# Side-chain substitutions at a nanobody interface with a Megamonas restriction endonuclease

The target was a restriction endonuclease from Megamonas, possibly a single domain of it.

Target sequence: MKTYIECKYWNSNKTIGREEIQKLAGAAMMDGVKNAIFITTSTYNENAFETARALNKNGFNINLWTTKDLLAFINK

Starting nanobody, numbered sequentially like the target: QVQLQESGGGLVQAGGSLRLSCAASGSISSNFVLGWYRQAPGKQRELVAVIIGGLILYADSVKGRFTISRDNAKNTVYLQMDSLRPEDTAVYYCNAKILGVPSLDYWGQGTQVTVSS

The predicted pose of the binder on its target:
């Protein structure tokens, strides 16, 4: 049985921080899922990575992607 | 299951425009990566454009000339192709992938675009 991954995409010129990752986790939880992918055309600051790691220690599977990660996915 | 059907291909003179459409049957959600690919004779299939949510990426060779868009109400993806060149000649394919599920690919049968000089 496949697990569906809910994702929240942001197209932003700003560095992505803790708040956006917390919003992603909250949205995923409200949809009853723990797997989430955030995709940005910009970058993540250290607080975003720290937040993802903390959530992942608590049963989430938060993936922080840039466009490189997206391109790698679509290229098989 | 999703089925994809392309339309809008044809013969056009260099400098001209075409609009390709890709109608999807079945449910398309925000987790779908939708895109256009092309394959010229004797070449490998290459990415043209992808759209997921509000993110859009283009191949460098088409940037500024092609525009991908999505109409969720019509369950349709478009490729507006302007300033066409002979090197844009190819079969254009619509594709859908589910984000995070790499084994699931849906392809249309393709539509021919031929750009004459």
């Amino acid at each position: 049985m496949k697990t569906y991954i809910e994702c929240k995409y942001w197209n932003s010129n700003k560095t992505i921080g803790r708040e956006e990752i917390q919003k992603l986790a909250g949205a995923a939880m409200m949809d009853g899922v723990k797997n989430a992918i955030f995709i940005t055309t910009s970058t993540y600051n250290e607080n975003a990575f720290e937040t993802a790691r903390a959530l992942n220690k608590n049963g989430f599977n938060i993936n922080l992607w840039t466009t490189k990660d997206l391109l790698a996915f679509i290229n098989k | 299951q999703v089925q994809l059907q392309e339309s809008g291909g044809g013969l056009v003179q260099a400098g001209g425009s075409l609009r390709l459409s890709c109608a999807a049957s079945g449910s398309i959600s925000s987790n779908f990566v939708l895109g256009w690919y092309r394959q010229a004779p004797g070449k490998q299939r290459e990415l043209v454009a992808v759209i997921i949510g509000g993110l859009i990426l283009y191949a460098d060779s088409v940037k500024g000339r092609f525009t991908i868009s999505r109409d969720n109400a019509k369950n349709t993806v478009y490729l507006q192709m302007d300033s066409l060149r002979p090197e844009d000649t190819a079969v254009y394919y619509c594709n859908a992938k589910i984000l995070g599920v790499p084994s699931l690919d849906y392809w249309g049968q393709g539509t021919q675009v031929t750009v004459s000089s």

All structures and binding outcomes described here were predicted by computer, and none was measured.

## The CDR loops

The first variant placed tyrosine at the binder's Asn31 and Leu55, tryptophan at Val50 and phenylalanine at Ser103. Predicted affinity fell steeply. In the starting design, Val50 had rested against target Ile74, while Leu55 lay against target Tyr9, Ile39 and Thr41 and formed a backbone hydrogen bond to Tyr9. The variant could not be positioned reliably, so crowding by the aromatic rings was only a possible explanation.

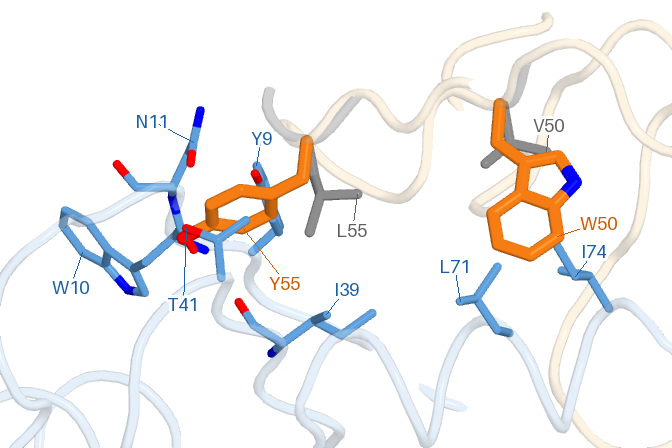
Tyrosine in place of Leu55 and tryptophan in place of Val50, laid onto the earlier pose near target Tyr9, Ile39, Thr41 and Ile74, with old side chains gray, new ones orange and target residues blue. Throughout, dashed lines are the polar contacts of just the one model drawn; the text follows the consensus of the predictions, so the two can differ.

Returning to the starting design, the next variant had methionine in place of Ile52, leucine in place of Ile98, lysine in place of Gly100 and threonine in place of Ser103. It was predicted to bind more weakly. Binder Met52 gained contact with target Cys7, and Thr103 with target Phe73. However, binder Leu99 lost target Ile37 and Trp65, and Pro102 lost Phe73, suggesting that CDR3 sat less well on this hydrophobic surface.

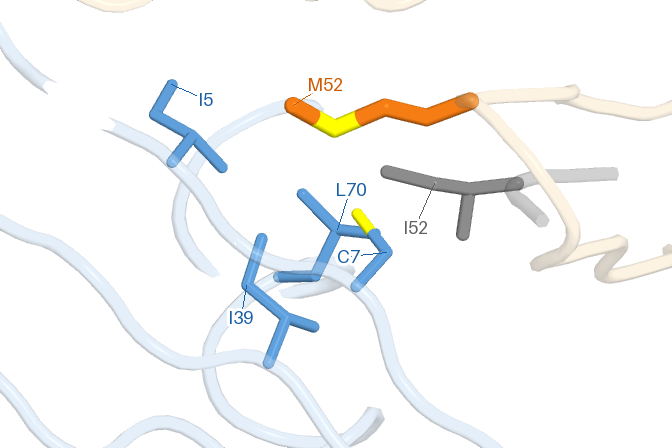
Methionine in place of Ile52, with target Ile5, Cys7, Ile39 and Leu70.

Glycine in place of Ile52, phenylalanine in place of Leu57, isoleucine in place of Lys97 and tyrosine in place of Ser103 were together predicted to destabilize the complex severely. Binder Leu57 had met the target helix at Thr67 and Leu71, and Lys97 had met it at Phe73 and Ile74. Both sets of contacts were potentially disturbed, but no dependable pose emerged to show how.

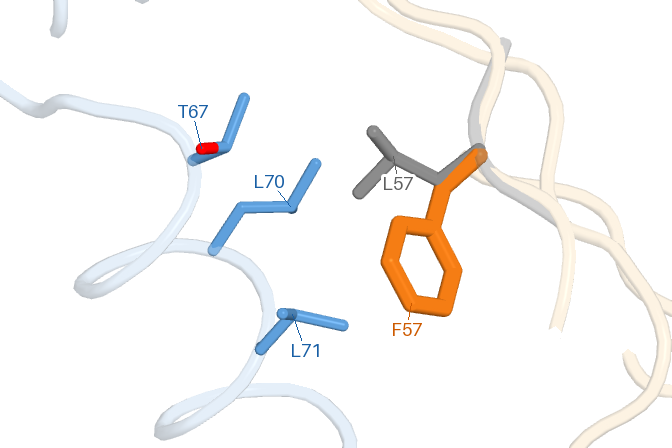
Phenylalanine in place of Leu57, laid onto the earlier pose beside target Thr67, Leu70 and Leu71.

With proline in place of the binder's Asp105, computed binding was essentially unchanged. Neither residue made lasting contact with the target, and the small gains and losses elsewhere, around target Leu70, Phe73 and Ile74, apparently balanced. The starting sequence remained the working design.

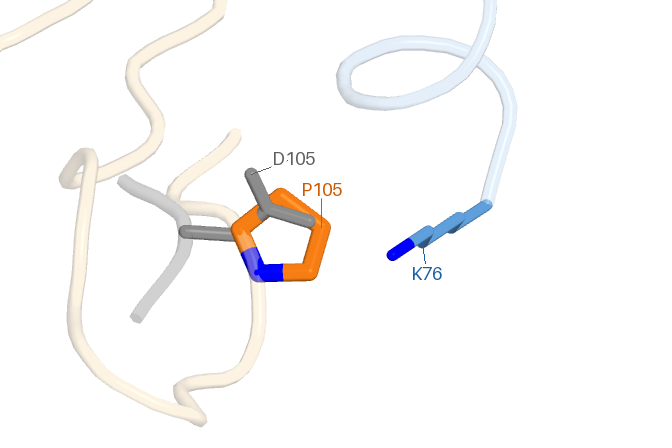
Proline in place of Asp105, with target Lys76.

## CDR2 and the target strand

Valine in place of the binder's Gly53 was predicted to weaken binding. Glycine had made no consistent contact, and valine only grazed target Ile5 and Cys7, while binder Leu55 lost target Thr41. Framework Tyr37 gained a hydrogen bond to the backbone of target Ile74, evidently without compensating. A short, branched side chain may have constrained the loop while offering the strand little.

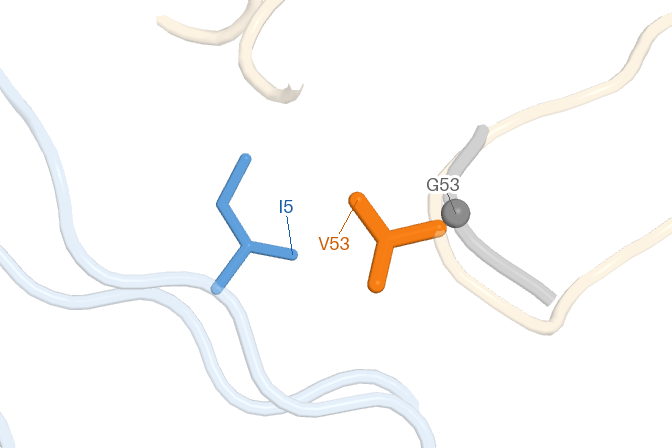
Valine in place of Gly53 near target Ile5, with the old binder laid onto the new pose.

When glutamine was put in place of Gly53, predicted affinity rose. The new side chain lay along target Ile5 and Cys7, and the residue formed a hydrogen bond to the Ile5 backbone. An exposed strand edge offers unpaired backbone groups, and a flexible side chain ending in an amide is well suited to reach them, which plausibly explained the difference from valine. This variant became the working design.

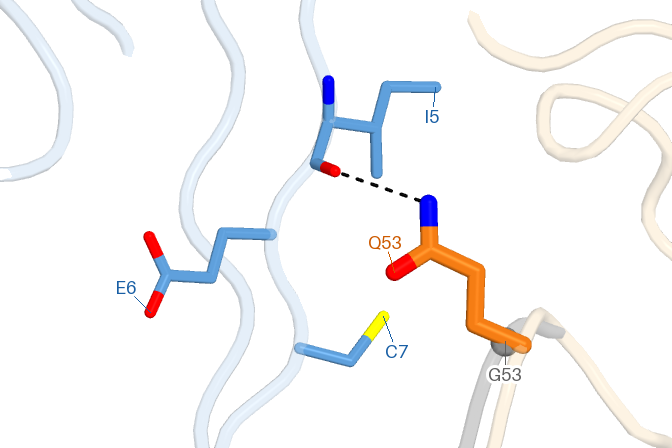
Glutamine in place of Gly53 beside target Ile5, Glu6 and Cys7, with the old binder laid onto the new pose.

## CDR1 and the target helix

The next variant introduced isoleucine in place of Val33, threonine in place of Ile56, glycine in place of Val101 and aspartate in place of Ser103. The combination was predicted to strengthen binding. Binder Val33 had engaged only target Ile74, whereas the longer isoleucine also reached Leu70 and Phe73, although Lys97 gave up its contact with Phe73. Binder Gly100 gained a backbone hydrogen bond to target Thr3, perhaps because the adjacent glycine freed the loop. Thr56 and Gly101 stayed clear of the target, and Asp103 only brushed its Lys76. The individual contributions were not separable here, and all four substitutions entered the working design.

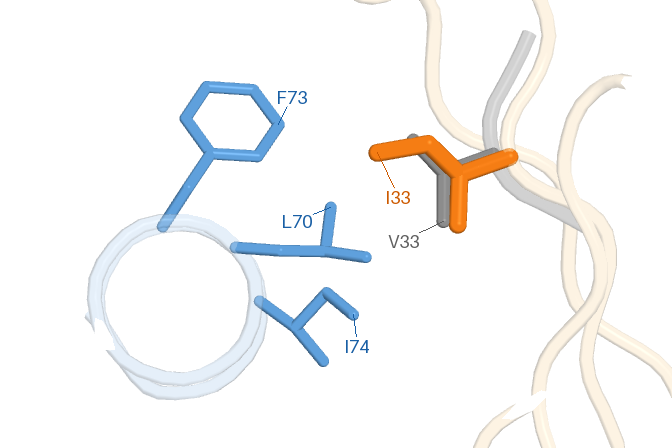
Isoleucine in place of Val33, with target Leu70, Phe73 and Ile74.

With serine in place of the binder's Ile33, computed binding went down. Serine kept only a marginal contact with target Ile74, and binder Leu99 lost target Ile37. New contacts from binder Tyr37, Leu47 and Lys97 to the helix did not make up the difference. This single substitution supported the inference that the helix face needed a hydrophobic side chain at position 33, which a small polar residue could not supply.

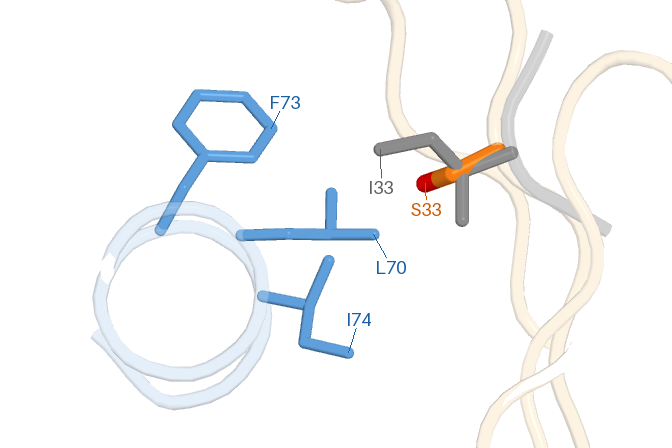
Serine in place of Ile33, with target Leu70, Phe73 and Ile74.

Phenylalanine in place of Asn31, combined with leucine in place of each of Val50, Gly54 and Gly100, was predicted to bind far more weakly. In the working design, binder Asn31 and Gly100 had both hydrogen-bonded to target Thr3. Those bonds disappeared, although Phe31 lay against target Thr3 and Ile5 and Leu100 reached target Ile37. Leu50 touched the helix only lightly, Leu54 made no sustained contact, and binder Leu57 lost target Leu70. Added hydrophobic bulk seemed a poor exchange for the polar contacts and close fit.

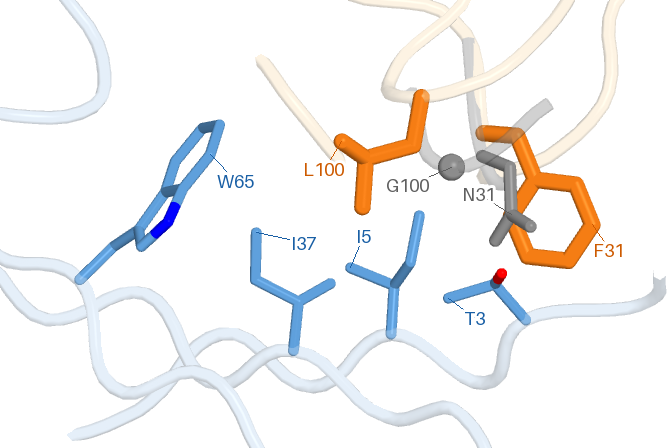
Phenylalanine in place of Asn31 and leucine in place of Gly100, with target Thr3, Ile5, Ile37 and Trp65.

Tryptophan in place of the binder's Phe32 left predicted affinity about level and was not carried forward. Despite lying between two interface residues, neither ring engaged the target, so the extra aromatic surface presumably had nothing to bury.

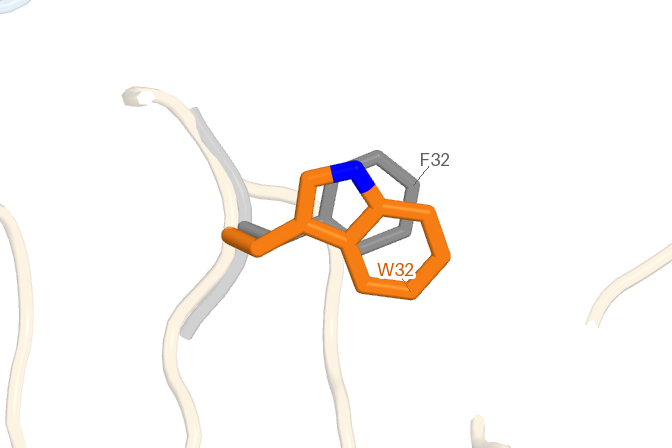
Tryptophan in place of Phe32, with no target residue close enough to be drawn.

## The surface spanning strands and helix

Another variant combined isoleucine in place of Asn31, tyrosine in place of Leu55, tryptophan in place of Leu57 and threonine in place of Gly100. Computed binding dropped sharply. In the working design, binder Leu55 fitted against target Cys7, Ile39, Thr40 and Thr41, and Leu57 against Thr67, Leu70 and Leu71. The variant enlarged both leucines and also replaced the residues bonded to target Thr3. Its placement was too uncertain to reveal which change mattered.

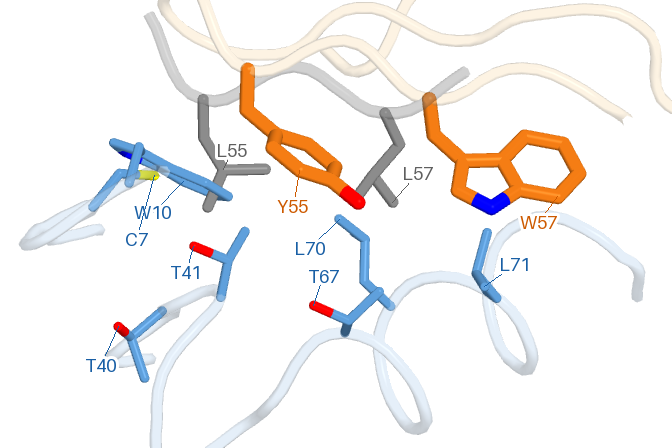
Tyrosine in place of Leu55 and tryptophan in place of Leu57, with target Cys7, Thr40, Thr41, Thr67, Leu70 and Leu71.

Tyrosine in place of the binder's Gln53 was predicted to destabilize the complex. Glutamine had by now been modelled with hydrogen bonds to the backbone of both target Ile5 and Cys7. Tyrosine lay against the same residues but kept only the bond to Ile5. Binder Asn31 also lost target Thr3 and Ile5, and Leu55 lost Cys7. The rigid ring probably displaced neighbours that the slimmer glutamine had accommodated.

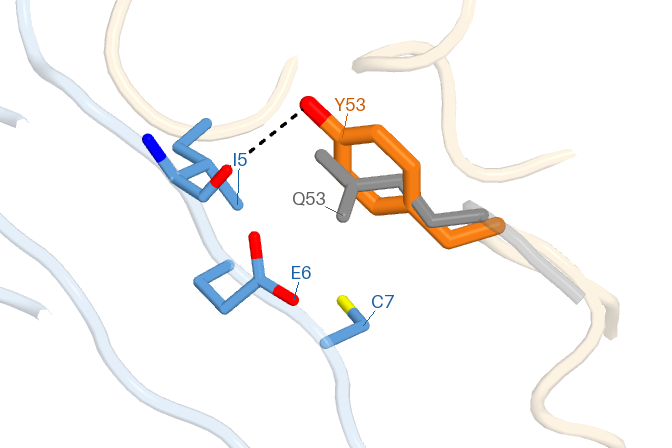
Tyrosine in place of Gln53, with target Ile5, Glu6 and Cys7.

Histidine in place of the binder's Gly54 made no appreciable difference to predicted affinity. Glycine had only skimmed target Tyr9, whereas histidine formed a hydrogen bond to the backbone of target Cys7. The contacts did not explain why this brought no gain, and the working design kept glycine.

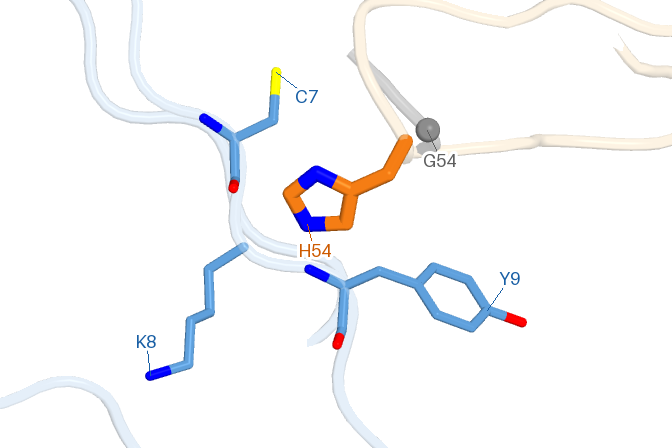
Histidine in place of Gly54, with target Cys7, Lys8 and Tyr9.

A variant with aspartate in place of Gly54 was predicted to bind about as tightly as the working design, and it too was set aside. Like glycine, aspartate made only glancing contact with target Tyr9. Taken with histidine, this suggested a peripheral position that tolerated polar side chains without profiting from them.

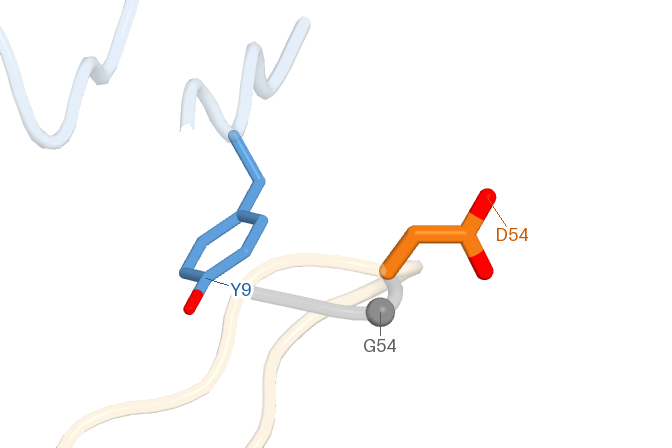
Aspartate in place of Gly54, with target Tyr9.

Valine in place of Ile33 and glycine in place of Gln53 restored two starting residues, alongside aspartate in place of Gly101 and tyrosine in place of Asp103. Predicted affinity fell. Binder Val33 held target Ile74 but not Leu70 or Phe73, Gly53 gave up the hydrogen bonds to the strand, and Gly100 lost its bond to target Thr3. Asp101 and Tyr103 contributed no stable contact. The result agreed with the earlier evidence for glutamine and isoleucine, without isolating either.

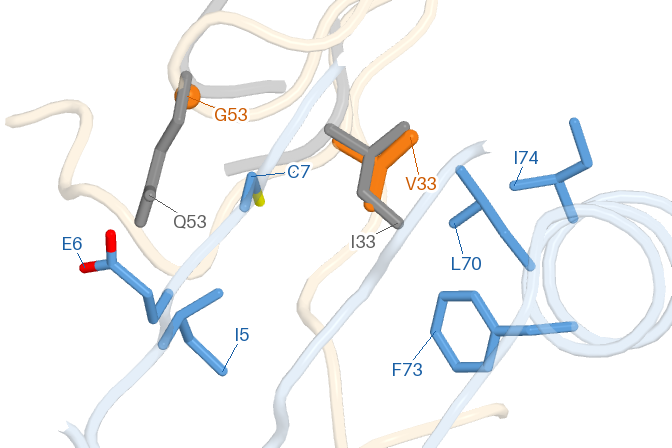
Valine in place of Ile33 and glycine in place of Gln53, with target Ile5, Cys7, Leu70, Phe73 and Ile74.

## CDR3 and the adjoining hydrophobic surface

Aspartate in place of the binder's Lys97 was predicted to weaken binding. Lysine had been in light contact with target Ile74. Aspartate instead grazed target Phe73 and Lys76 without forming a salt bridge, and binder Leu47 gained contact with Ile74. These small shifts did not account for the outcome, though a short, negatively charged side chain may have been costly beside the nonpolar helix face.

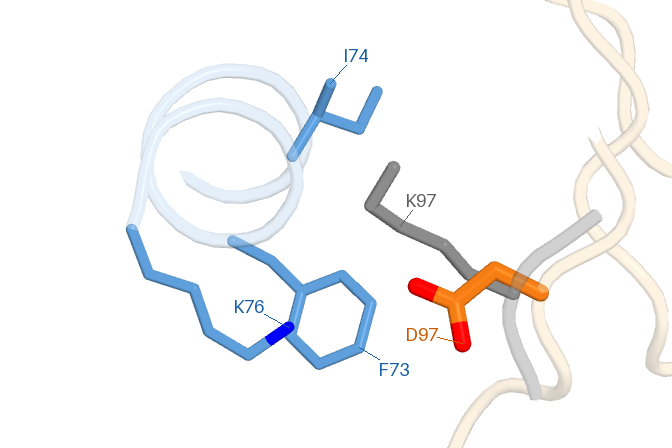
Aspartate in place of Lys97, with target Phe73, Ile74 and Lys76.

Phenylalanine in place of Val50, glutamine in place of Leu57, glycine in place of Leu99 and asparagine in place of Asp103 lowered computed binding greatly. Binder Leu99 had nestled among target Ile5, Ile37, Trp65 and Phe73, a site that glycine left nearly vacant. Gln57 retained only a faint contact with target Thr67, and Gly100 lost its bond to target Thr3. Phe50 spread across target Leu70, Leu71 and Ile74, but this apparently could not offset the removal of both leucines.

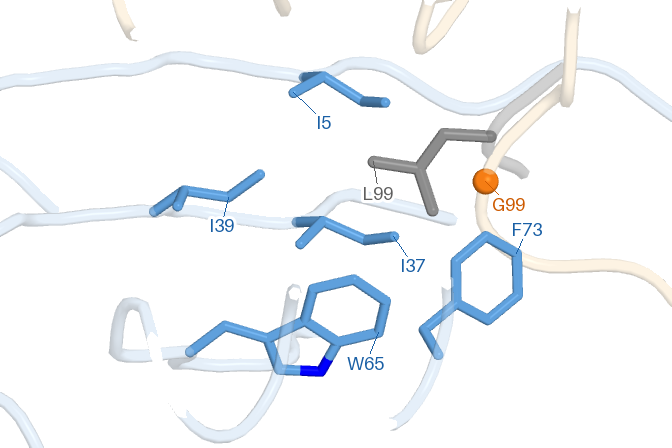
Glycine in place of Leu99, with target Ile5, Ile37, Ile39, Trp65 and Phe73.

A variant with leucine in place of Ile52, alanine in place of Gly54, tyrosine in place of Leu55 and histidine in place of Leu99 was predicted to bind much more weakly. Binder Leu52 preserved the contact with target Cys7, and Ala54 stayed away from the target. Tyr55, however, left the site formed by target Cys7, Ile39, Thr40 and Thr41 for Tyr9 and Leu70. His99 lost target Ile5 and brought a polar ring into hydrophobic surroundings. Binder Gln53 also lost Ile5, and Asn31 moved its hydrogen bond from target Thr3 to Ile5, suggesting a shift along the strand.

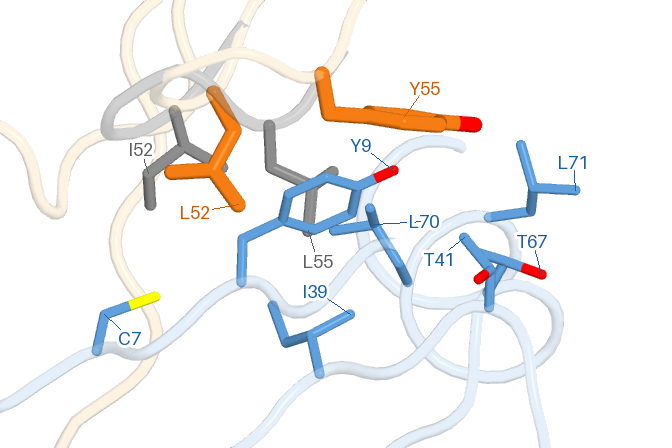
Tyrosine in place of Leu55 and leucine in place of Ile52, with target Cys7, Tyr9, Ile39, Thr41 and Leu70.

## What the target favored in a binder

The best design overall carried Ile33, Gln53, Thr56, Gly101 and Asp103. Its predicted affinity was far higher than that of the starting nanobody, and its interface was modelled with moderate confidence.

Final sequence: QVQLQESGGGLVQAGGSLRLSCAASGSISSNFILGWYRQAPGKQRELVAVIIQGLTLYADSVKGRFTISRDNAKNTVYLQMDSLRPEDTAVYYCNAKILGGPDLDYWGQGTQVTVSS

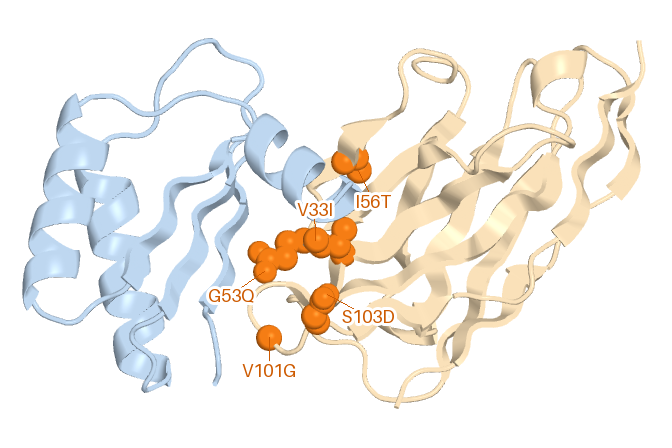
The whole final complex, with the target pale blue, the binder pale orange and the side chains that differ from the start as orange spheres.

The predictions favored aliphatic side chains of moderate size over the target's hydrophobic surface. Binder Ile33, Val50 and Leu57 covered the helix from Thr67 to Ile74. Binder Leu99 lay among target Ile5, Ile37, Trp65 and Phe73, while Ile52 met target Cys7 and Leu55 fitted between Cys7 and the segment from Ile39 to Thr41.

Near the target's amino terminus, the predictions favored hydrogen-bonding partners: binder Gln53 for the backbone of Ile5 and Cys7, and Asn31 and the Gly100 backbone for Thr3. Glutamine at position 53 was the only substitution shown to raise predicted affinity on its own. Binder positions 32, 54 and 105 tolerated the single changes tried, without benefit.

The predictions argued against serine at binder position 33, valine or tyrosine at 53, and aspartate at 97. Every variant that altered Val50, Leu55, Leu57 or Leu99 suffered a large fall in computed binding, although each carried several substitutions. The course they favored was therefore to keep these aliphatic residues, avoiding aromatic enlargement, polar replacement or truncation, and to preserve the hydrogen bonds along the target strand.